# Nanobody mutations at the surface of a HicA toxin

Our target is a HicA family toxin from a type II toxin-antitoxin system of Actinomycetes: MKPQKSKDVRRFLESIGWVYLRNAKGSHEIWGEPDESVKLSVPFGHKEVQAGILTQLQNLGVQVPKEWK

Our binder is a nanobody, which starts out like this: EVQLLESGGGEVQPGGSLRLSCAASGFTLSIYDMSWYRQAPGKQREWVSHIKPSGTTRYAESVKGRFTISRDNAKNTLYLQMSSLRAEDTAVYYCARYPSRYDVGGTVWGQGTLVTVKP

In silico complex, binder last:
């Protein structure tokens, strides 16, 4: 998994119907399904989202873009 | 003050229809993610439907094809058109506004409106 620009990750989450839910500690934001059944803390305060977070998104069952791999 | 006020609940026979309204005040409804939720007695609150600022809609599988979420931006009002109602649709229905990343605050909930589907 390759690091991705935070704006591209946000756009992707929006495209799959995820919503901003709340801020978390540090520069993290909690995003997830509208029903909060699936959610993730994402470090959107940085310019890039690192591979570890993108792998967590995939492990939650989200089909990430092939170009991230 | 940000408020959501649901209306349109009531008693209906199975197979009937109801239209719920959620009047928003203190904010522009069309720029927020909005949802309908419901809570039946003794059960956890469950998500029903969602509309994005873009107008894209999503539905819980249990209501897909029977319920339609919509909004009237001029009236600043969210709607839920319910049809083919079943006993299991009996619940208090809530509208909810999600926060935005530019508007720090939690989810805003209405007080709810009761829908009862009777035999």
């Amino acid at each position: 998994m390759k690091p991705q620009k935070s704006k591209d990750v946000r756009r992707f989450l929006e495209s799959i119907g995820w919503v901003y839910l709340r801020n978390a500690k540090g520069s993290h934001e909690i995003w997830g399904e509208p029903d909060e059944s699936v959610k993730l803390s994402v470090p959107f305060g940085h310019k890039e989202v690192q591979a570890g977070i993108l792998t967590q998104l995939q492990n939650l069952g989200v089909q990430v873009p092939k170009e991230w791999k | 003050e940000v408020q959501l006020l649901e209306s349109g609940g009531g008693e209906v026979q199975p197979g009937g229809s109801l239209r719920l309204s959620c009047a928003a005040s203190g904010f522009t409804l069309s720029i927020y993610d909005m949802s309908w939720y419901r809570q039946a007695p003794g059960k956890q609150r469950e998500w029903v439907s969602h509309i994005k600022p873009s107008g894209t809609t999503r539905y819980a599988e249990s209501v897909k094809g029977r319920f339609t979420i919509s909004r009237d931006n001029a009236k600043n009002t969210l709607y839920l058109q319910m049809s083919s109602l079943r006993a299991e649709d009996t619940a208090v229905y809530y509208c909810a506004r999600y926060p935005s990343r530019y508007d720090v605050g939690g989810t805003v909930w209405g007080q709810g409106t009761l829908v009862t589907v009777k035999p």

The site centres on the target's strand residues V19, Y20 and L21 and the loop carrying P34, with charged residues around them. The nanobody meets it with all three CDRs, plus framework residues Y37 and W47. Numbering runs sequentially along each chain, with no antibody scheme.

Every structure here is a computer model, and every effect on binding is predicted from those models, not measured. We compare each mutant with the reference, the best design so far.

## R58K

We begin in CDR2, where R58 forms a salt bridge with target E33 and a hydrogen bond to the backbone of target G17. The R58K mutant shows better predicted binding and becomes the reference. Lysine keeps the salt bridge and gives up the hydrogen bond, so the contacts alone don't explain the gain.

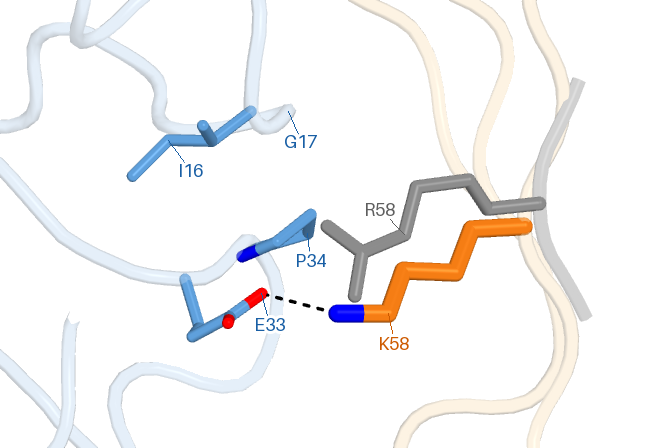
R58K, with the old side chain in gray, the new one in orange, and target I16, G17, E33 and P34 in blue. In every panel, a dashed line is a polar contact in that particular model; a bond that most other predictions lack is treated as absent in the text.

## Y98F

In CDR3, Y98 rests against target V19, L21 and P34 and hydrogen-bonds to the P34 backbone. In the Y98F mutant, the binder's modelled hold is far weaker, and no reliable pose emerges. Phenylalanine lacks only the hydroxyl, which suggests that this group anchors the ring.

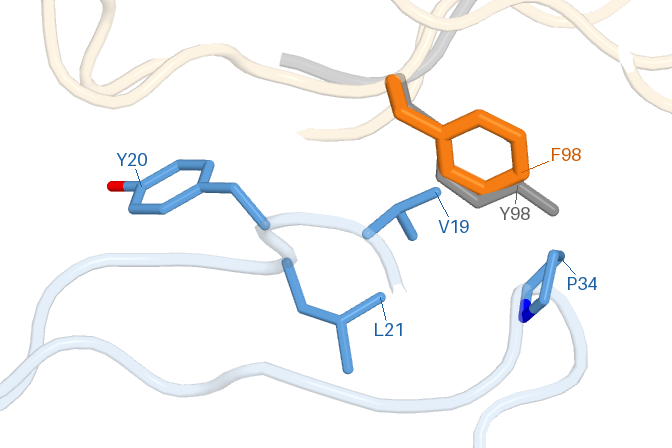
Y98F beside target V19, Y20, L21 and P34.

## V104D

Further along CDR3, V104 only grazes target Y20 and N23. Should V104D be adopted, the target is expected to be held more tightly, so we carry it forward with R58K.

Aspartate lies against target Y20 and hydrogen-bonds to both Y20 and the N23 backbone, which valine's side chain cannot do. Elsewhere, binder K52 gains a salt bridge with target E14, and binder K58 a hydrogen bond to the target's I16 backbone. These gains apparently outweigh bringing binder D33 near the like charge of E14.

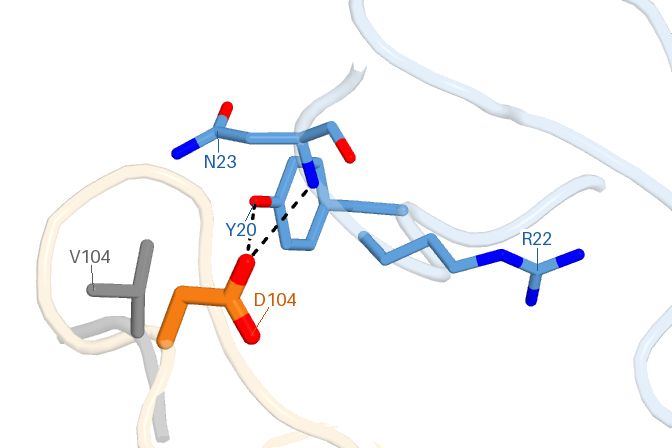
V104D with target Y20, R22 and N23.

## D33V

That D33, in CDR1, also touches target V19. As far as predicted binding goes, D33V is highly detrimental, leaving no dependable pose. Valine would remove the like charge and ought to suit V19, so aspartate may have another job, perhaps positioning nearby binder side chains.

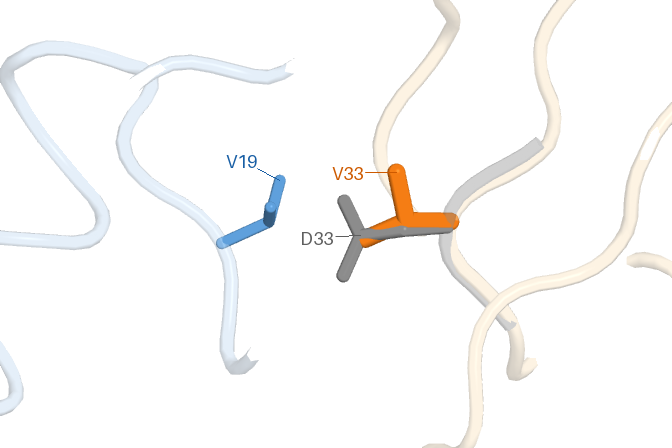
D33V laid onto the reference pose, with target V19.

## R101Y

Back in CDR3, R101 lies against target Y20 and R10, despite R10's positive charge, and forms a salt bridge with target E29. So here's the deal with R101Y: it is predicted to bind far worse. The binder cannot be placed with confidence, and a ring is probably no substitute for the salt bridge.

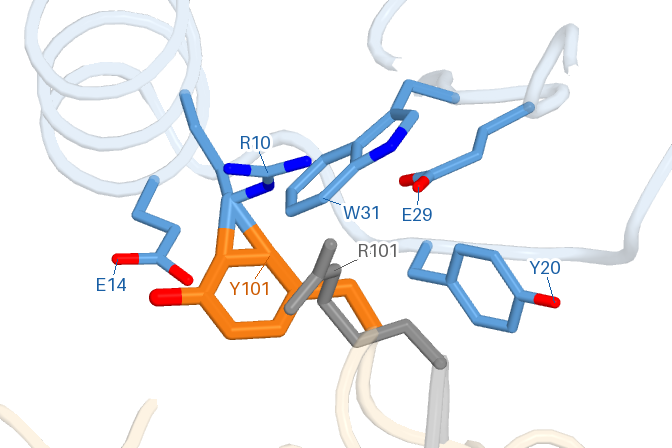
R101Y among target R10, E14, Y20, E29 and W31.

## R101S

What about a small polar residue in place of the arginine that meets target R10, Y20 and E29? The R101S mutant shows much poorer computed binding, with no settled pose. Serine avoids repelling R10, but presumably loses both the charge pairing and the packing.

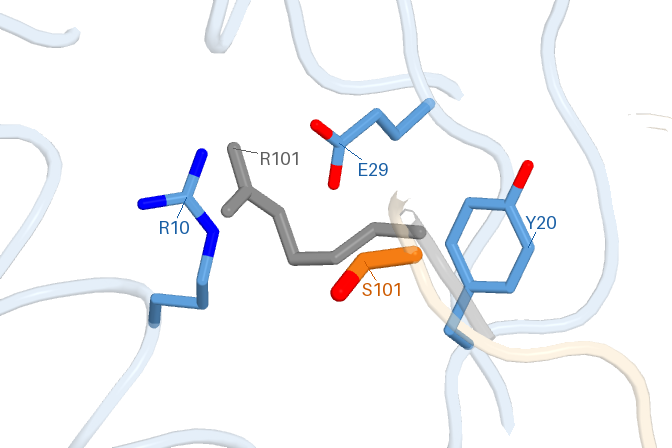
R101S laid onto the reference pose, with target R10, Y20 and E29.

## H50N

In CDR2, H50 sits against target V19 and P34. In the H50N mutant, the predicted hold is about unchanged, and the reference keeps histidine. Asparagine retains P34 and loses V19, while binder P99 picks up target L21. That may be a roughly even trade.

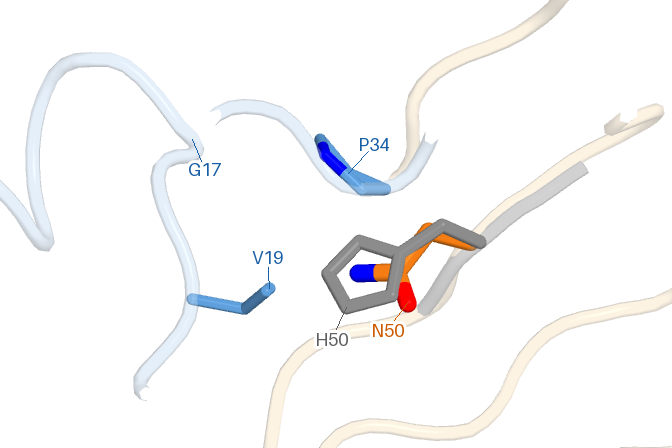
H50N near target G17, V19 and P34.

## D104M

Now we return to binder D104, with its hydrogen bonds to target Y20 and the N23 backbone. Should D104M be adopted, the target is predicted to be held far more weakly. Methionine merely brushes those residues, and the links from binder K52 and K58 to target E14 and I16 disappear. Aspartate's bonds may therefore help seat CDR2 as well.

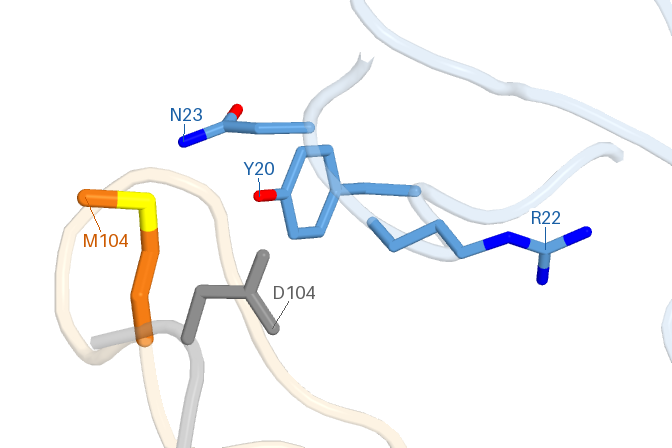
D104M with target Y20, R22 and N23.

## K58R

Binder K58 now reaches target E33 and the I16 backbone, and this mutation restores the starting arginine. For modelled binding, K58R is strongly detrimental, and the pose becomes uncertain. Arginine did allow a pose in the starting design, so its cost may depend on the residue at binder position 104.

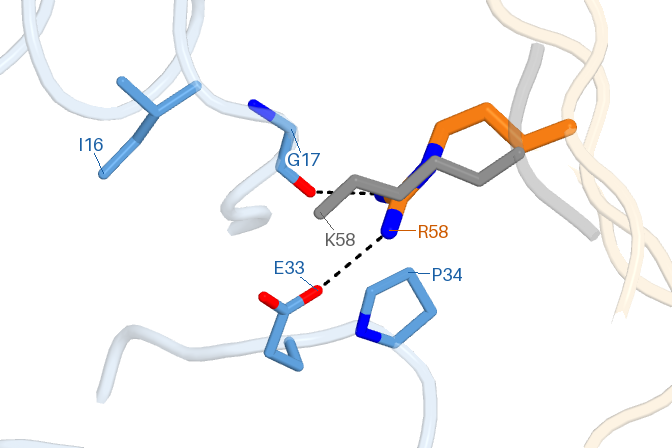
K58R beside target I16, G17, E33 and P34.

## S100D

S100, in CDR3, makes only glancing contact with target Y20. Here's the deal with S100D: it binds far worse in the prediction. Aspartate touches Y20 just as lightly, but binder K52 loses its salt bridge to target E14, and binder K58 its bond to target I16. Perhaps the added charge disturbs CDR3 and shifts how the binder sits.

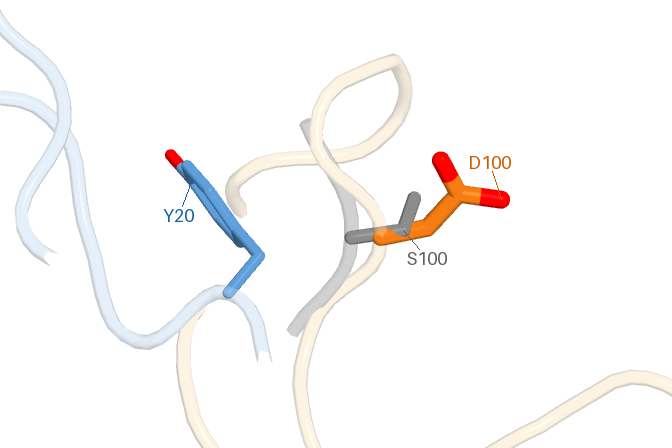
S100D next to target Y20.

## D104I

Next, a branched hydrophobic residue replaces the binder aspartate that bonds to target Y20 and N23. The D104I mutant shows much poorer predicted binding. Isoleucine makes no lasting contact, and CDR2's links to target E14 and I16 go again, although binder P99 regains target L21. As with valine and methionine, the likely problem is a side chain that can't supply aspartate's hydrogen bonds.

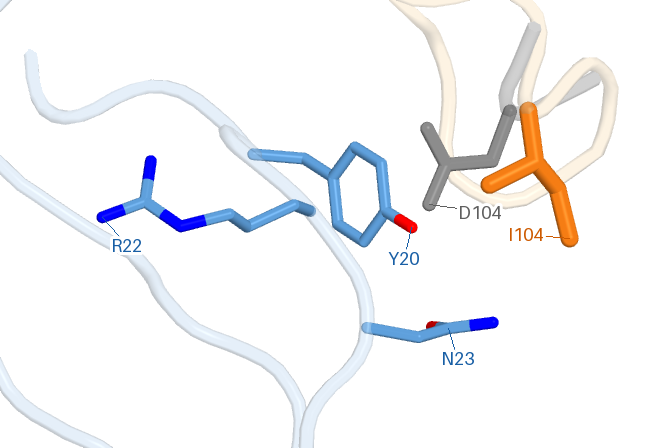
D104I with target Y20, R22 and N23.

## R101K

Lysine preserves the charge with which binder R101 pairs with target E29, beside R10 and Y20. In the R101K mutant, the computed hold is far weaker. The salt bridge survives, and lysine rests against Y20 and E29. But it stops packing against R10 while staying near its charge, and binder K58 loses its bond to target I16. Charge alone seems insufficient without arginine's broad, flat tip.

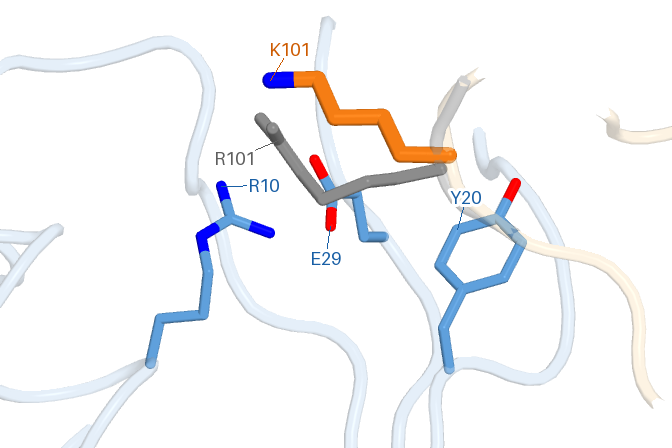
R101K among target R10, Y20 and E29.

## R101Q

Glutamine offers a flat, neutral tip where binder R101 meets target R10, Y20 and E29. With R101Q, the target is expected to be held much more weakly. No convincing pose appears, consistent with this position needing charge as well as shape.

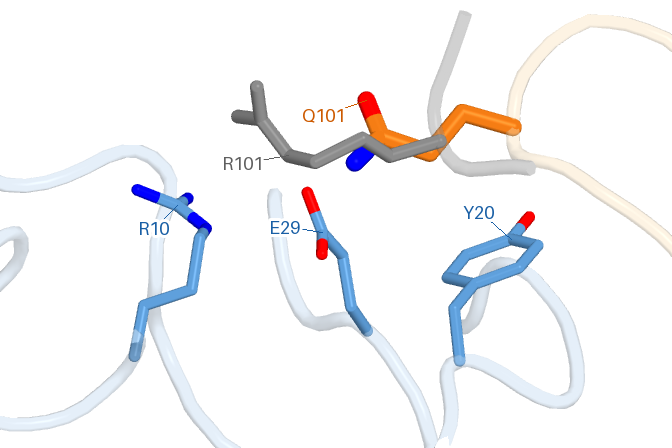
R101Q with target R10, Y20 and E29.

## Y98D

Here a short acid replaces the binder ring that covers target V19, L21 and P34. As far as predicted binding goes, Y98D is severely detrimental. The nanobody takes a different pose, in which aspartate contacts target K39 and forms a salt bridge with it. The original hydrophobic patch probably can't accommodate the charge.

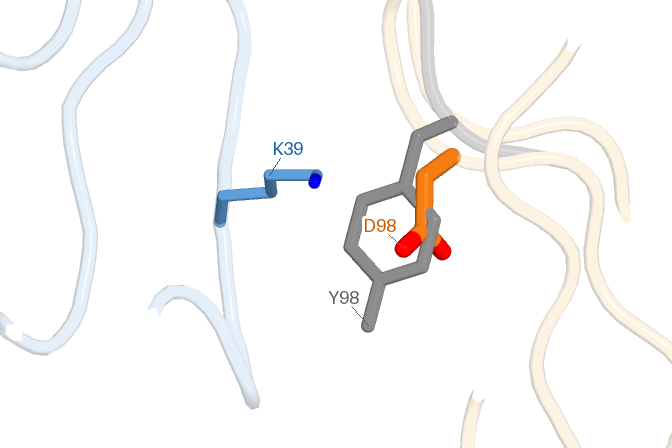
Y98D with target K39, the reference binder laid onto the new pose.

## R101W

Tryptophan brings a large flat surface to binder R101's place against target R10, Y20 and E29. So here's the deal with R101W: modelled binding is far worse, with no trustworthy pose. As with tyrosine, aromatic surface apparently cannot make up for losing the pairing with E29.

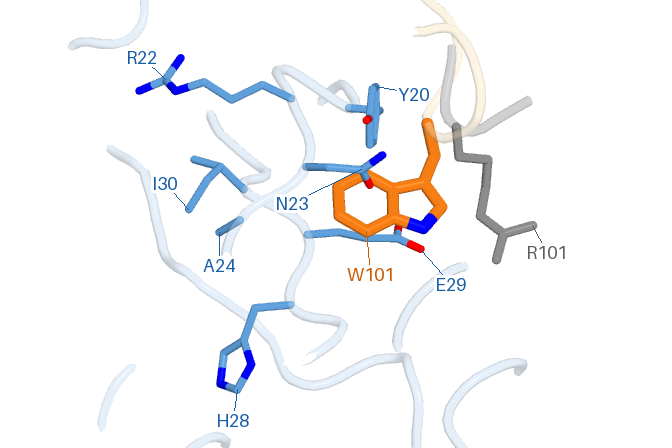
R101W laid onto the reference pose, with target residues including Y20, R22, N23 and E29.

## S35M

In CDR1, S35 just skims target P34. The S35M mutant shows far poorer predicted binding, and its placement is unresolved. Binder W47, H50 and Y98 already surround P34, so there may be no room for methionine.

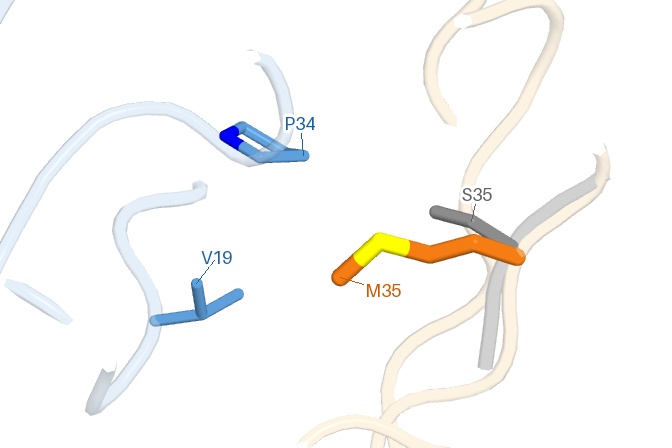
S35M laid onto the reference pose, with target V19 and P34.

## P99Y

P99, in CDR3, leans on target Y20. In the P99Y mutant, the expected hold is much weaker, and no clear pose forms. Proline may fix the backbone between binder Y98 and R101, or tyrosine may simply be too large. This mutant can't separate the two.

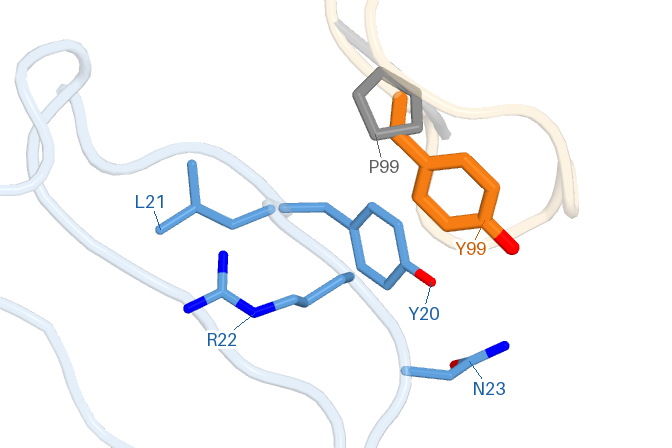
P99Y laid onto the reference pose, with target Y20, L21, R22 and N23.

## S35W

Now binder S35, with its light touch on target P34, becomes tryptophan. Should S35W be adopted, the target is predicted to be held far more weakly. As with methionine, there is no reliable pose, which supports the idea of a cramped space.

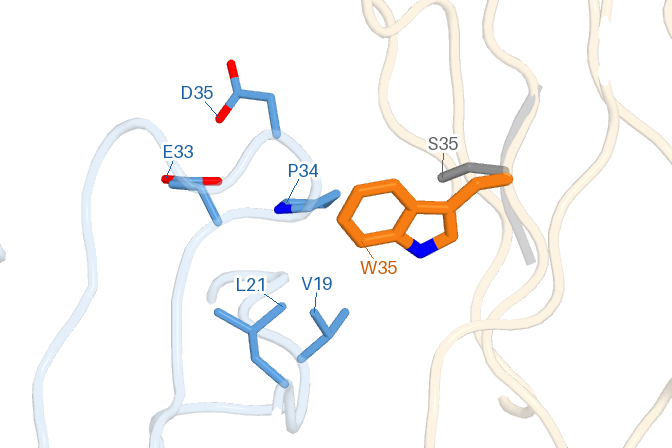
S35W laid onto the reference pose, with target V19, L21, E33, P34 and D35.

## I31S

Also in CDR1, I31 has no consistent contact with the target. For predicted binding, I31S is beneficial, and it joins the reference. Serine has no consistent contact either, so the interface doesn't explain this. A small polar residue might suit an exposed loop better.

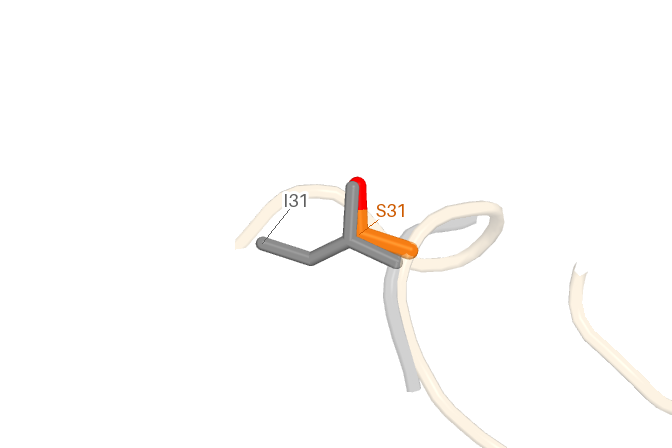
I31S, with no target residue close enough to be drawn.

## The design and what the target wants

The best design overall is I31S/R58K/V104D, predicted to bind far better than the start and modelled with a confident interface: EVQLLESGGGEVQPGGSLRLSCAASGFTLSSYDMSWYRQAPGKQREWVSHIKPSGTTKYAESVKGRFTISRDNAKNTLYLQMSSLRAEDTAVYYCARYPSRYDDGGTVWGQGTLVTVKP

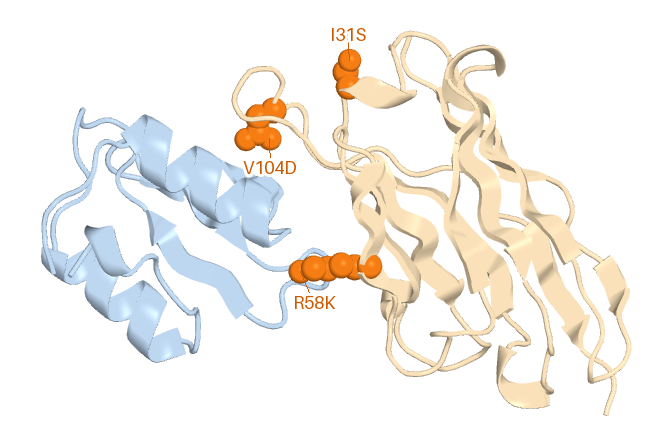
The final complex, with the target pale blue, the binder pale orange, and the side chains of I31S/R58K/V104D as orange spheres.

So what do the predictions favor? At the centre, they favor binder Y98, with its ring on target V19, L21 and P34 and its hydroxyl available to the P34 backbone. In the rest of CDR3, they favor proline at 99, arginine at 101 to pair with target E29 and lie against R10 and Y20, and aspartate at 104 to hydrogen-bond with target Y20 and N23.

In CDR2, they favor lysine at 58, facing target E33, while position 50 accepts histidine or asparagine. Binder K52 pairs with target E14, and framework Y37 and W47 hold the target's P34 loop, though no mutant tests those three. In CDR1, the preference is for serine at 31 and 35 and aspartate at 33.

On the binder, the predictions argue against bulk at 35 or 99, acids at 98 or 100, hydrophobic residues at 33 or 104, and every replacement tried at 101. Even changes as conservative as Y98F and R101K carry a large predicted cost, so this target appears to want particular polar groups, precisely placed around a small hydrophobic patch.